# Designing a minibinder against CbiX

The surface this binder covers on CbiX, a cobalamin biosynthesis protein from Hahella, spans two helical patches and the loops between them. It is largely hydrophobic, with histidines and glutamates around its edges. The binder has 70 residues and meets it with two helices.

Target: MRSQHSTHQYDHTILLAHGSRDEQWAAPFFELEKALIEKYPSVSVAFMELTSPTIEDSVKMAKTKGARQIAILPLFFATGKHLKTDVPAMLEPLRLQYDVTIDLLPPVGEQNRFRQMMMELVGSLLSEHS

Starting binder: GEEEEEEEERIEALLLQVLLRNLGVTIAEEERAPGGENSPAVRRLRRQARLLLAQYERVRRRLRRRRARR

In silico complex, binder last:
Amino acid sequence: MRSQHSTHQYDHTILLAHGSRDEQWAAPFFELEKALIEKYPSVSVAFMELTSPTIEDSVKMAKTKGARQIAILPLFFATGKHLKTDVPAMLEPLRLQYDVTIDLLPPVGEQNRFRQMMMELVGSLLSEHS
Amino acid sequence: GEEEEEEEERIEALLLQVLLRNLGVTIAEEERAPGGENSPAVRRLRRQARLLLAQYERVRRRLRRRRARR
Repeated sequence: MRSQHSTHQYDHTILLAHGSRDEQWAAPFFELEKALIEKYPSVSVAFMELTSPTIEDSVKMAKTKGARQIAILPLFFATGKHLKTDVPAMLEPLRLQYDVTIDLLPPVGEQNRFRQMMMELVGSLLSEHS
Repeated sequence: GEEEEEEEERIEALLLQVLLRNLGVTIAEEERAPGGENSPAVRRLRRQARLLLAQYERVRRRLRRRRARR
């Protein structure tokens, strides 16, 4: 039942990336957003710094569209200083300012489903070559 | 069918690409920290990057083969 409960908890999901001064760096994040929106219309990308939209920009937009329960899914391989300290500190004032629930999810690379996918891909490769 | 499989592979490639992009920033930050470029943390992150890159290249090759059939 875990997967069904997870999908019914959030009105909007923000896919979080680091950001870069290089404008072309962000292009694949927007391509991913475009591809996902066809099936999951309440998804957007946001960046911690240097690139628009910011986390706040995306929270504000989601609230304007009626979201109350927002998930942040970091498109990161693992938890690091940014996810332990920086991002939580950024989220606290936004919860108050926009009167929304914001949950910071484990990064994609630490999700059981991602790990399972990687194991299946590795297993498939090993069978192909044995 | 074929269009759905291609779209799923394209999304997988994009996901691997964005993970690699963020991992690159993390590696650069760790290289600037005390302990520097050869730290155990940086070596571990570079190994992870090589695995993701290998998976990304594999997915890209499958996409190229699929598109060549059109």

All structures and outcomes here are computed, not measured. Each trial makes one or more swaps in the current lead, the best design so far, which changes only when a variant beats it.

## The two binder helices

Will R10G/L14I/L15V/E29N let the binder engage the target more strongly?

Result: No, it is predicted to bind far less strongly. Binder position 14 keeps target Leu32 but loses Glu31, and position 29 gives up its hydrogen bond to target His82. Positions 10 and 15 had little contact to lose, though glycine may loosen the helix. No one swap can be blamed.

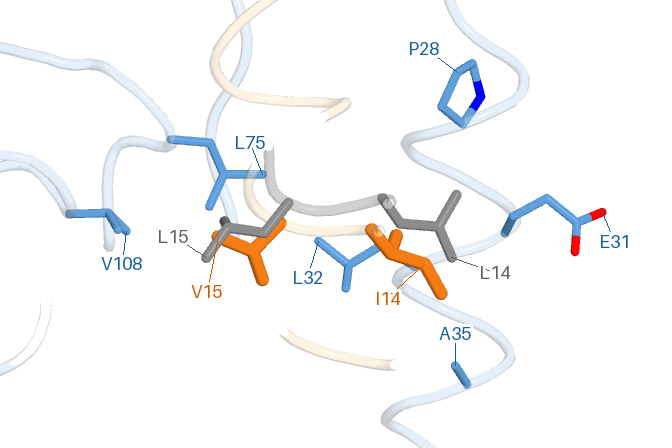
L14I and L15V near target Glu31, Leu32 and Leu75, with old side chains gray, new ones orange and target residues blue. Only one of the repeated predictions is pictured each time, with dashes for its possible hydrogen bonds; the discussion ignores those that don't recur across predictions.

Does Q55M help or hurt?

Result: It helps predicted binding, and Met55 enters the current lead. On the binder's second helix, both glutamine and methionine lie against target Met118 and Leu121. With the partners unchanged, the gain probably comes from replacing a polar amide with a side chain that suits these greasy neighbors.

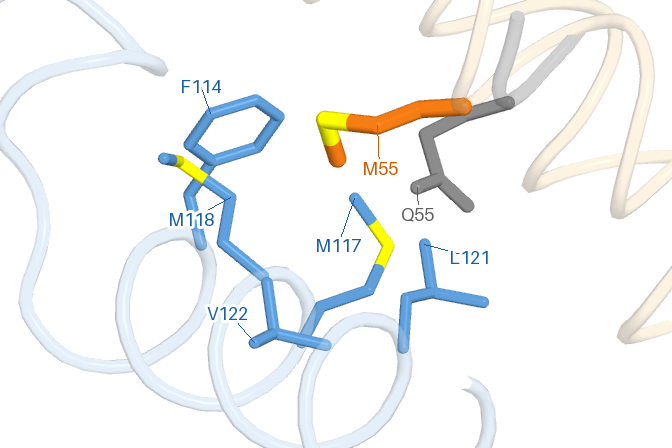
Q55M beside target Met118, Leu121 and Val122.

## The first helix and the central loops

Would you rate V25G as helpful, harmful or neutral?

Result: Harmful, in the model. Binder Val25 rests on target His18 and Trp25, whereas glycine only grazes His18. Removing the side chain likely uncovers the rings and makes the helix more flexible.

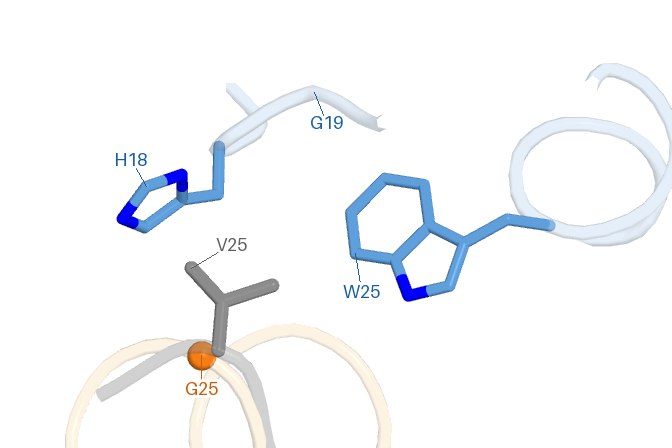
V25G beside target His18, Gly19 and Trp25.

Is the N22Y variant a stronger or a weaker binder than the current lead?

Result: Neither; its predicted binding is about equal, and Asn22 stays. This binder asparagine hydrogen-bonds to the backbone of target His18 and Leu75 while touching Ala17, Phe29 and Phe76. Tyrosine instead lies against target Phe76 and Phe77 and bonds to the backbone of Ala78. One set of contacts seems to compensate for the other.

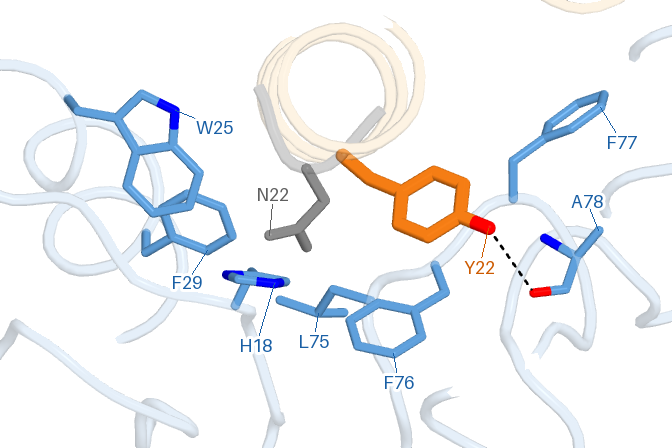
N22Y among target His18, Leu75, Phe76, Phe77 and Ala78.

If you tried V18T/L19V, what would you anticipate?

Result: A predicted improvement, and both swaps join the current lead. Binder Thr18 keeps target Pro28 and Phe29 but releases Leu32 and Leu75. Binder Val19 trades target Leu75, Phe76, Val108 and Phe114 for Phe77. Elsewhere, binder Leu16 gains target Met117, and binder Leu52 gains Phe114. A slimmer first helix may settle better, but the credit belongs to the pair.

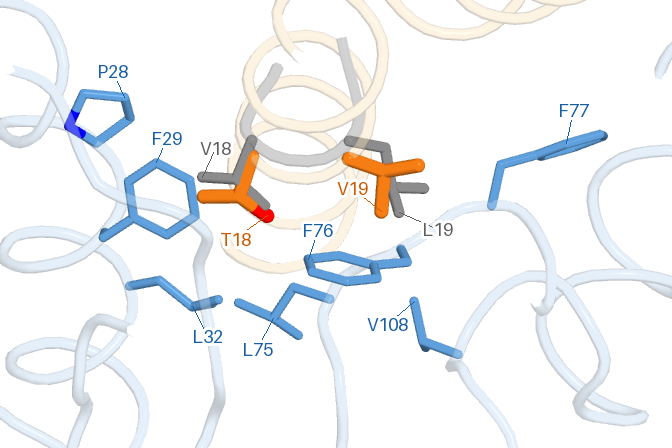
V18T and L19V near target Pro28, Phe29, Leu75 and Phe77.

Will R10Y/T26V tighten the binder's hold?

Result: No, the modelled hold is about as strong, so neither swap is kept. Binder Arg10 only brushes target Ala35, while tyrosine sits against it and hydrogen-bonds to Glu31. Binder Val26 reaches target Phe76, where threonine had no lasting partner. These added contacts bring no clear gain.

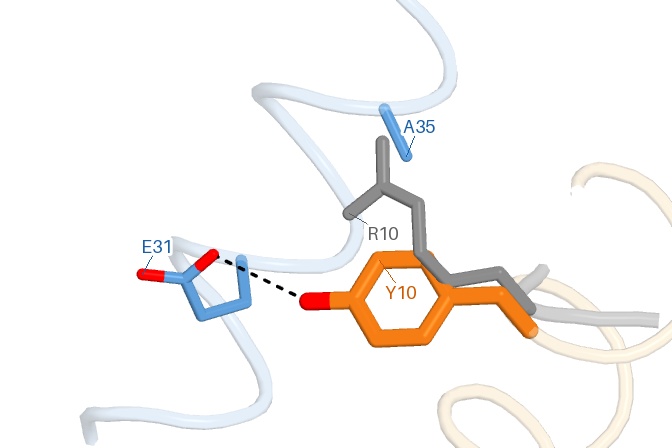
R10Y beside target Glu31 and Ala35.

Does T18K/N22L help or hurt?

Result: It hurts the prediction badly, leaving no reliable bound arrangement. Lysine puts a long, charged chain where binder Thr18 meets target Pro28 and Phe29. Leucine cannot reproduce the side-chain hydrogen bonds of binder Asn22. Either could be responsible.

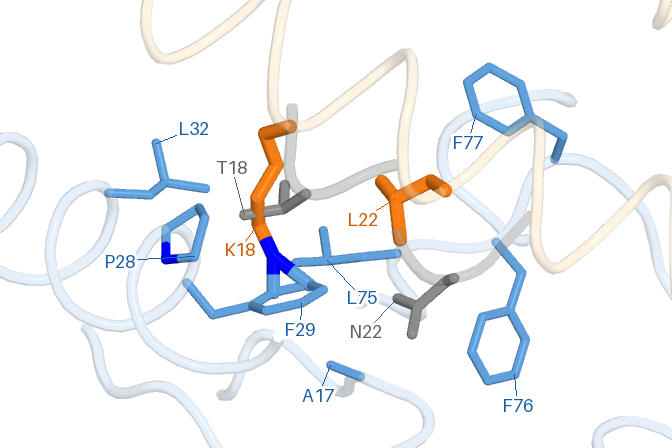
T18K and N22L near target Pro28, Phe29, Leu75 and Phe76.

## The face around target Pro28 and Leu32

How would you rate L14V/L51I: helpful, harmful or neutral?

Result: Harmful to computed binding. Binder position 14 still touches target Glu31 and Leu32, and position 51 still only skims Met118, so the contacts do not explain the decline. Both new residues branch close to the backbone, which generally suits a helix less well than leucine does.

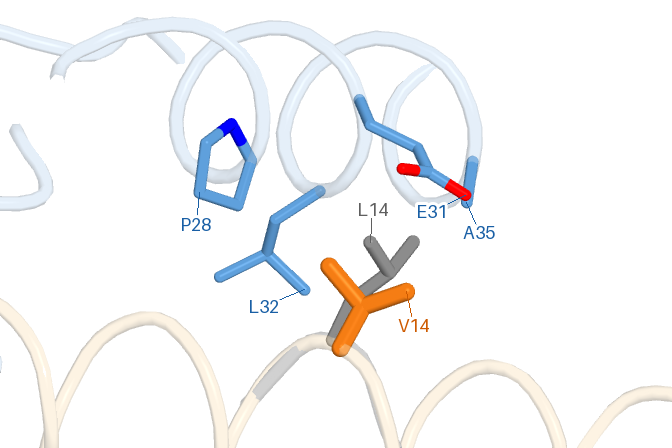
L14V beside target Glu31 and Leu32.

Which better describes the L14P variant, stronger or weaker than the current lead?

Result: Far weaker, as modelled. Proline retains target Glu31 and Leu32, and a few hydrophobic contacts even appear elsewhere. However, it lacks the backbone NH that a helix needs, so strain in the binder's first helix is the likely cost.

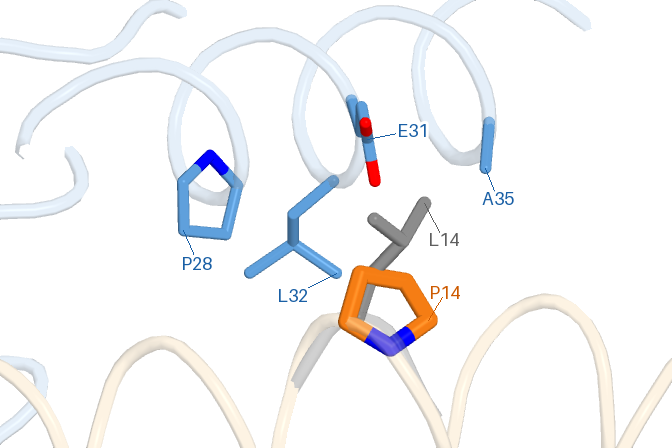
L14P near target Pro28, Glu31 and Leu32.

What outcome would you expect from I11M/L14Y/T18Y/V25I?

Result: A steep predicted decline, with no dependable placement on the target. The original binder residues form a stripe running from target Ala35 and Leu36, past Leu32 and Phe29, to Trp25. Adding two aromatic rings to this stripe may overcrowd it, though the four swaps cannot be separated.

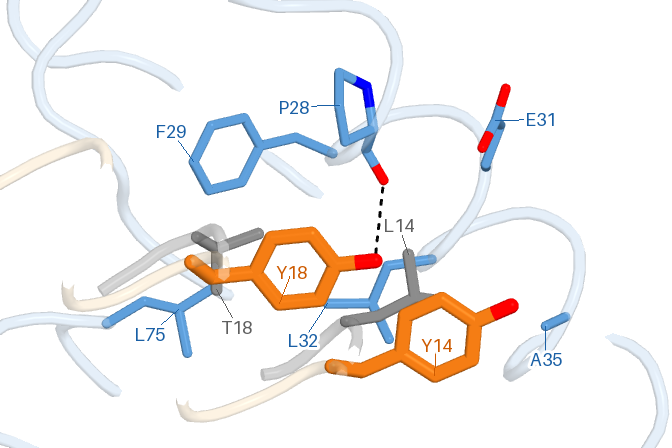
L14Y and T18Y near target Pro28, Phe29, Glu31 and Leu32.

## The middle of the site and its flanks

Will V19L/N22T/Q48M/M55E make the binder engage more strongly?

Result: No, far less strongly by prediction. Binder Thr22 keeps the backbone bond to target Leu75 but loses the one to His18. Binder Glu55 drops target Met118 and brings charge to a hydrophobic patch. Binder Leu19 moves from target Phe77 to Phe114, and binder Met48 adds Met118, but the new packing apparently cannot offset the losses.

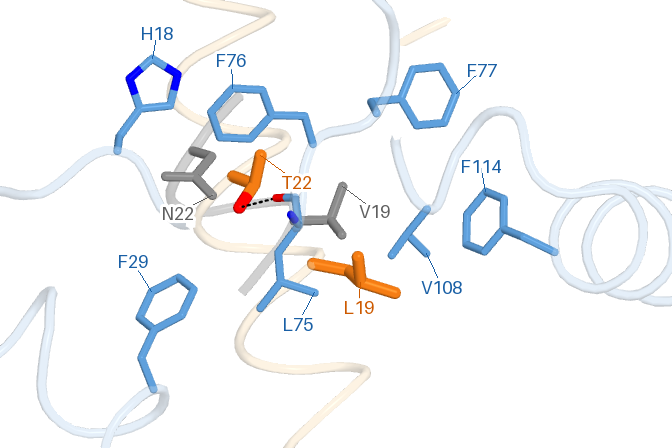
V19L and N22T near target His18, Leu75, Phe77 and Phe114.

Does E12T/Q17R/N22D/A54P help or hurt?

Result: It hurts modelled binding severely. Binder positions 12 and 17 keep target Met117 and Pro28, respectively. Binder Asp22 bonds to target His18 but loses both backbone bonds, plausibly because aspartate lacks asparagine's donor group. Binder Pro54 has no steady target partner, yet could bend the second helix.

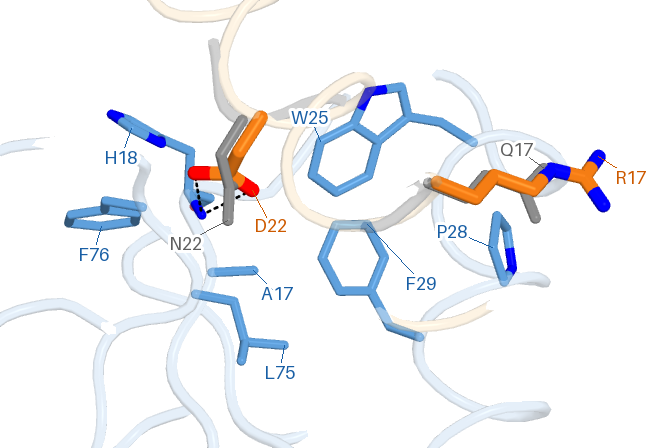
Q17R and N22D near target His18, Pro28, Leu75 and Phe76.

Would you call T18M helpful, harmful or neutral?

Result: Very harmful, by prediction. Methionine keeps target Pro28 and Phe29 and adds Leu32 and Leu75. Meanwhile, binder Asn22 loses target Phe29, and binder Ile11 loses Ala35. Valine reached the same four partners in earlier leads, so the trouble is probably methionine's length, which may prop the helix away from the surface.

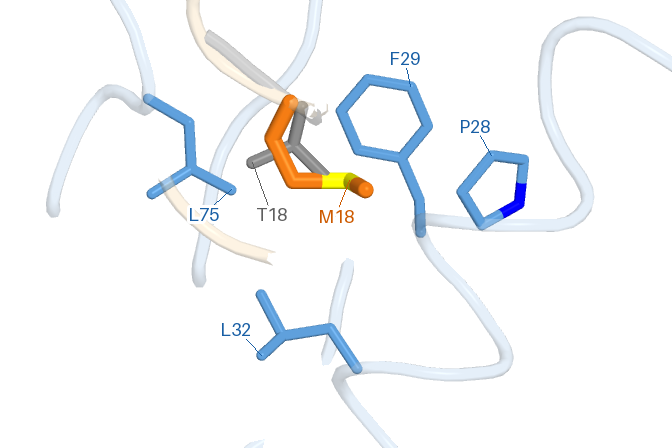
T18M among target Pro28, Phe29, Leu32 and Leu75.

Is Q17E/T18V/E29R/M55R a stronger or a weaker binder than the current lead?

Result: A weaker one, in the calculation. Binder Glu17 stays on target Pro28, and binder Val18 adds Leu75. Binder Arg29 forms a salt bridge with target Glu49 and still bonds to His18, but loses His82. Binder Arg55 leaves target Met118 and Leu121 for Met117. That lost hydrophobic fit is a plausible cause, though it is not isolated.

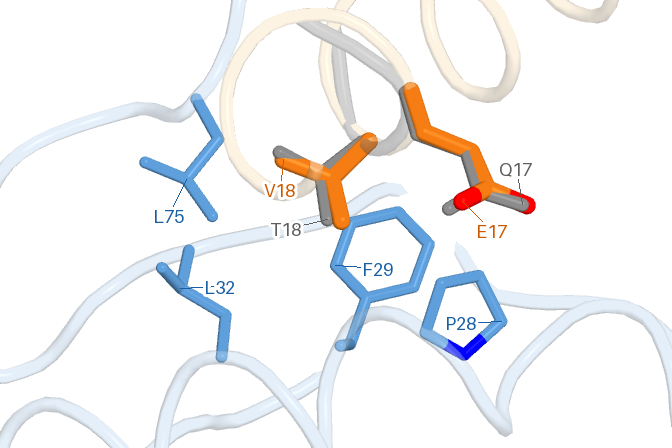
Q17E and T18V near target Pro28, Phe29 and Leu75.

What would you anticipate from V19I/N22F/E29K/A54S?

Result: A large predicted decline, and the model cannot place the binder with confidence. Binder position 19 grows beside target Phe77, while position 54 had no steady contact. Phenylalanine at binder position 22 can form neither asparagine's hydrogen bonds nor tyrosine's substitute. Lysine at binder position 29 reverses the charge facing target His18 and His82. Several causes may combine.

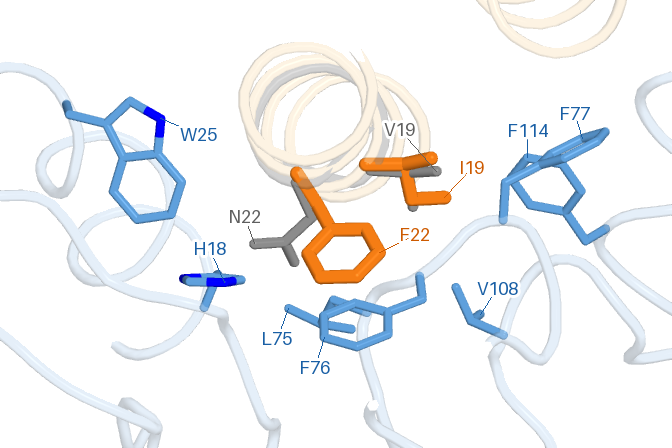
V19I and N22F, laid onto the earlier design's pose, near target His18, Phe76 and Phe77.

Will R10Y/Q17E/L52I/Y56R let the binder grip more firmly?

Result: No, the expected grip is about the same, and the current lead stands. Binder Tyr10 settles on target Ala35, and binder Glu17 keeps Pro28. Binder Ile52 meets target Phe77 and Phe114 just as leucine does, while position 56 remains without a partner. The interface changes little, which fits the outcome.

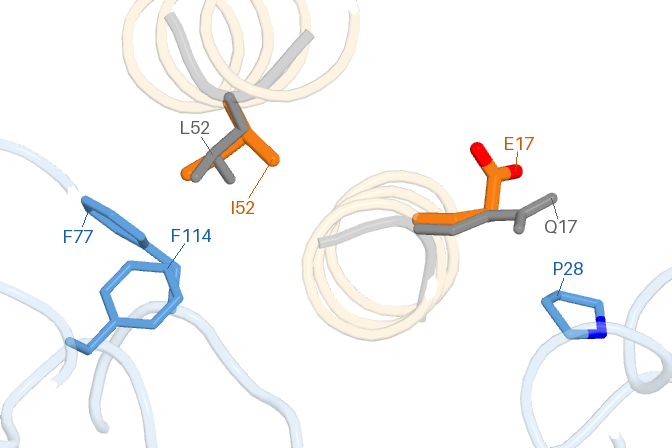
Q17E and L52I with target Pro28, Phe77 and Phe114.

Does T18L/N22Y help or hurt?

Result: It hurts greatly in the prediction, and no credible complex emerges. Tyrosine at binder position 22 was tolerated earlier, but alongside Val18 and Leu19. Suspicion therefore falls on leucine crowding target Pro28 and Phe29, or on the two larger side chains together.

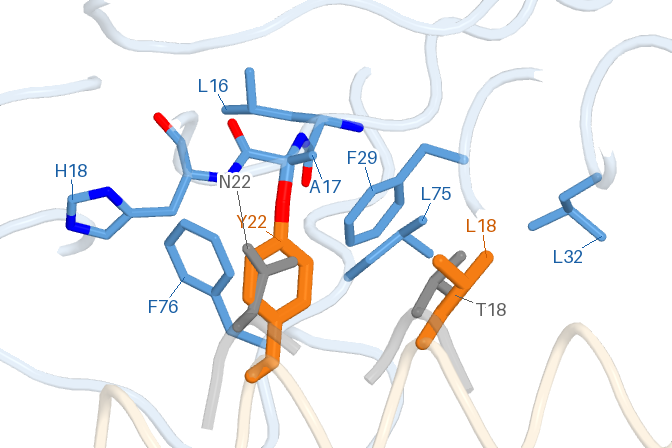
T18L and N22Y near target His18, Phe29, Leu75 and Phe76.

How would you rate T18L/V19G?

Result: Strongly harmful as computed, again without a trustworthy bound structure. Glycine removes the side chain with which binder position 19 touches target Phe77, and may weaken the helix. If leucine is too large at binder position 18, shrinking its neighbor does not rescue it.

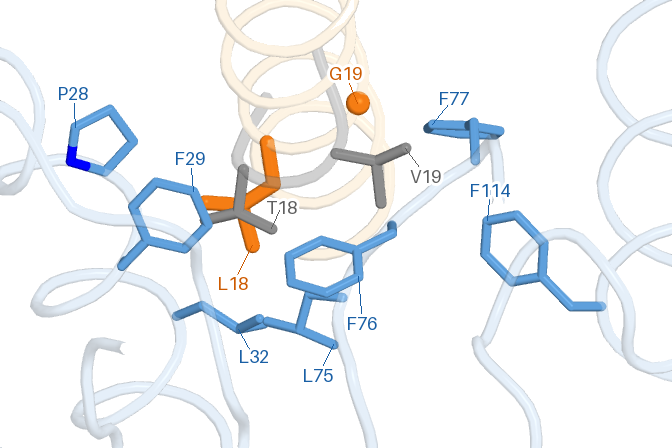
T18L and V19G near target Pro28, Phe29 and Phe77.

Which better describes R10Y/E12Q/T26V/R65A, stronger or weaker than the current lead?

Result: A stronger predicted binder, and all four swaps are kept. Binder Tyr10 gains target Glu31 and Ala35, and binder Val26 gains Phe76, as they did when that pair alone was neutral. Binder Gln12 stays on target Met117, and position 65 touches nothing steadily, so the value of removing these two charges is unclear. On the second helix, binder Leu52 gains target Met118, Met55 gains Val122, and Arg58 bonds to the backbone of Ser124.

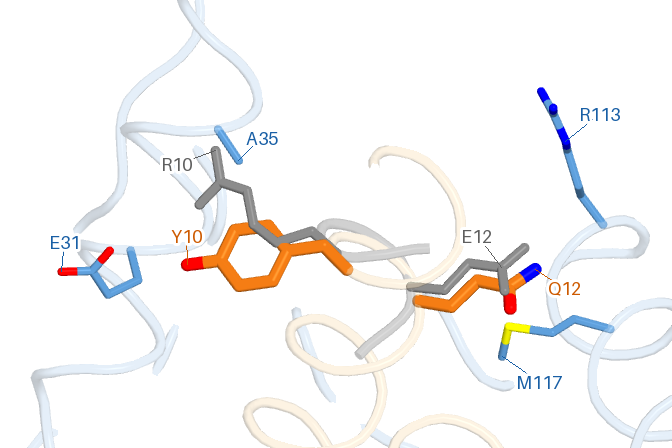
R10Y and E12Q near target Glu31, Ala35, Arg113 and Met117.

## The whole interface

The best design carries R10Y/E12Q/V18T/L19V/T26V/Q55M/R65A. It is predicted to bind far better than the starting binder, with a confidently modelled interface.

Best design: GEEEEEEEEYIQALLLQTVLRNLGVVIAEEERAPGGENSPAVRRLRRQARLLLAMYERVRRRLRARRARR

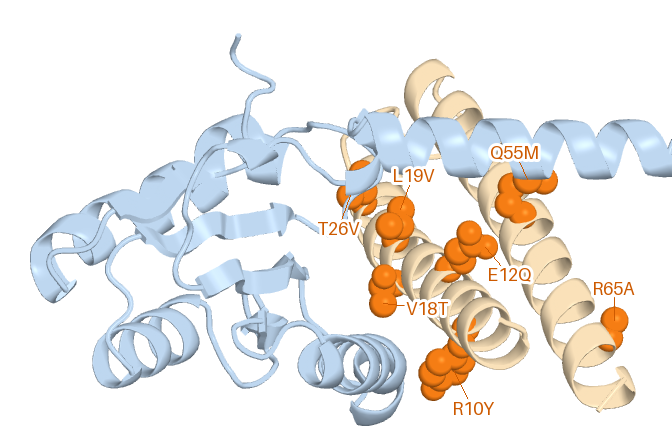
The whole complex, with the target pale blue, the binder pale orange and side chains that differ from the start as orange spheres.

The predictions favor a first helix with compact side chains at its center. Binder position 18 needs a small one, such as threonine, against target Pro28 and Phe29, paired with Val19 against Phe77 and Phe114. Binder Asn22 supplies hydrogen bonds to the backbone of target His18 and Leu75; only tyrosine matched it, and in just one setting. On either side, the models favor binder Leu14 over target Leu32 and binder Val25 over His18 and Trp25.

On the second helix, they favor hydrophobic residues: methionine at 55 for target Met118, Leu121 and Val122, and leucine or isoleucine at 52 for Phe77 and Phe114. Polar contacts frame the site, with binder Glu29 at target His18 and His82, and binder Arg58 and Arg62 at target Glu128 and Glu120, although their individual worth is untested.

The predictions argue against long or bulky residues at binder position 18, proline in the helices and glycine at contact positions. Charge at binder position 22 or 55 also looks unfavorable, though it was tried only in combination. Extra contacts alone do not guarantee better predicted binding.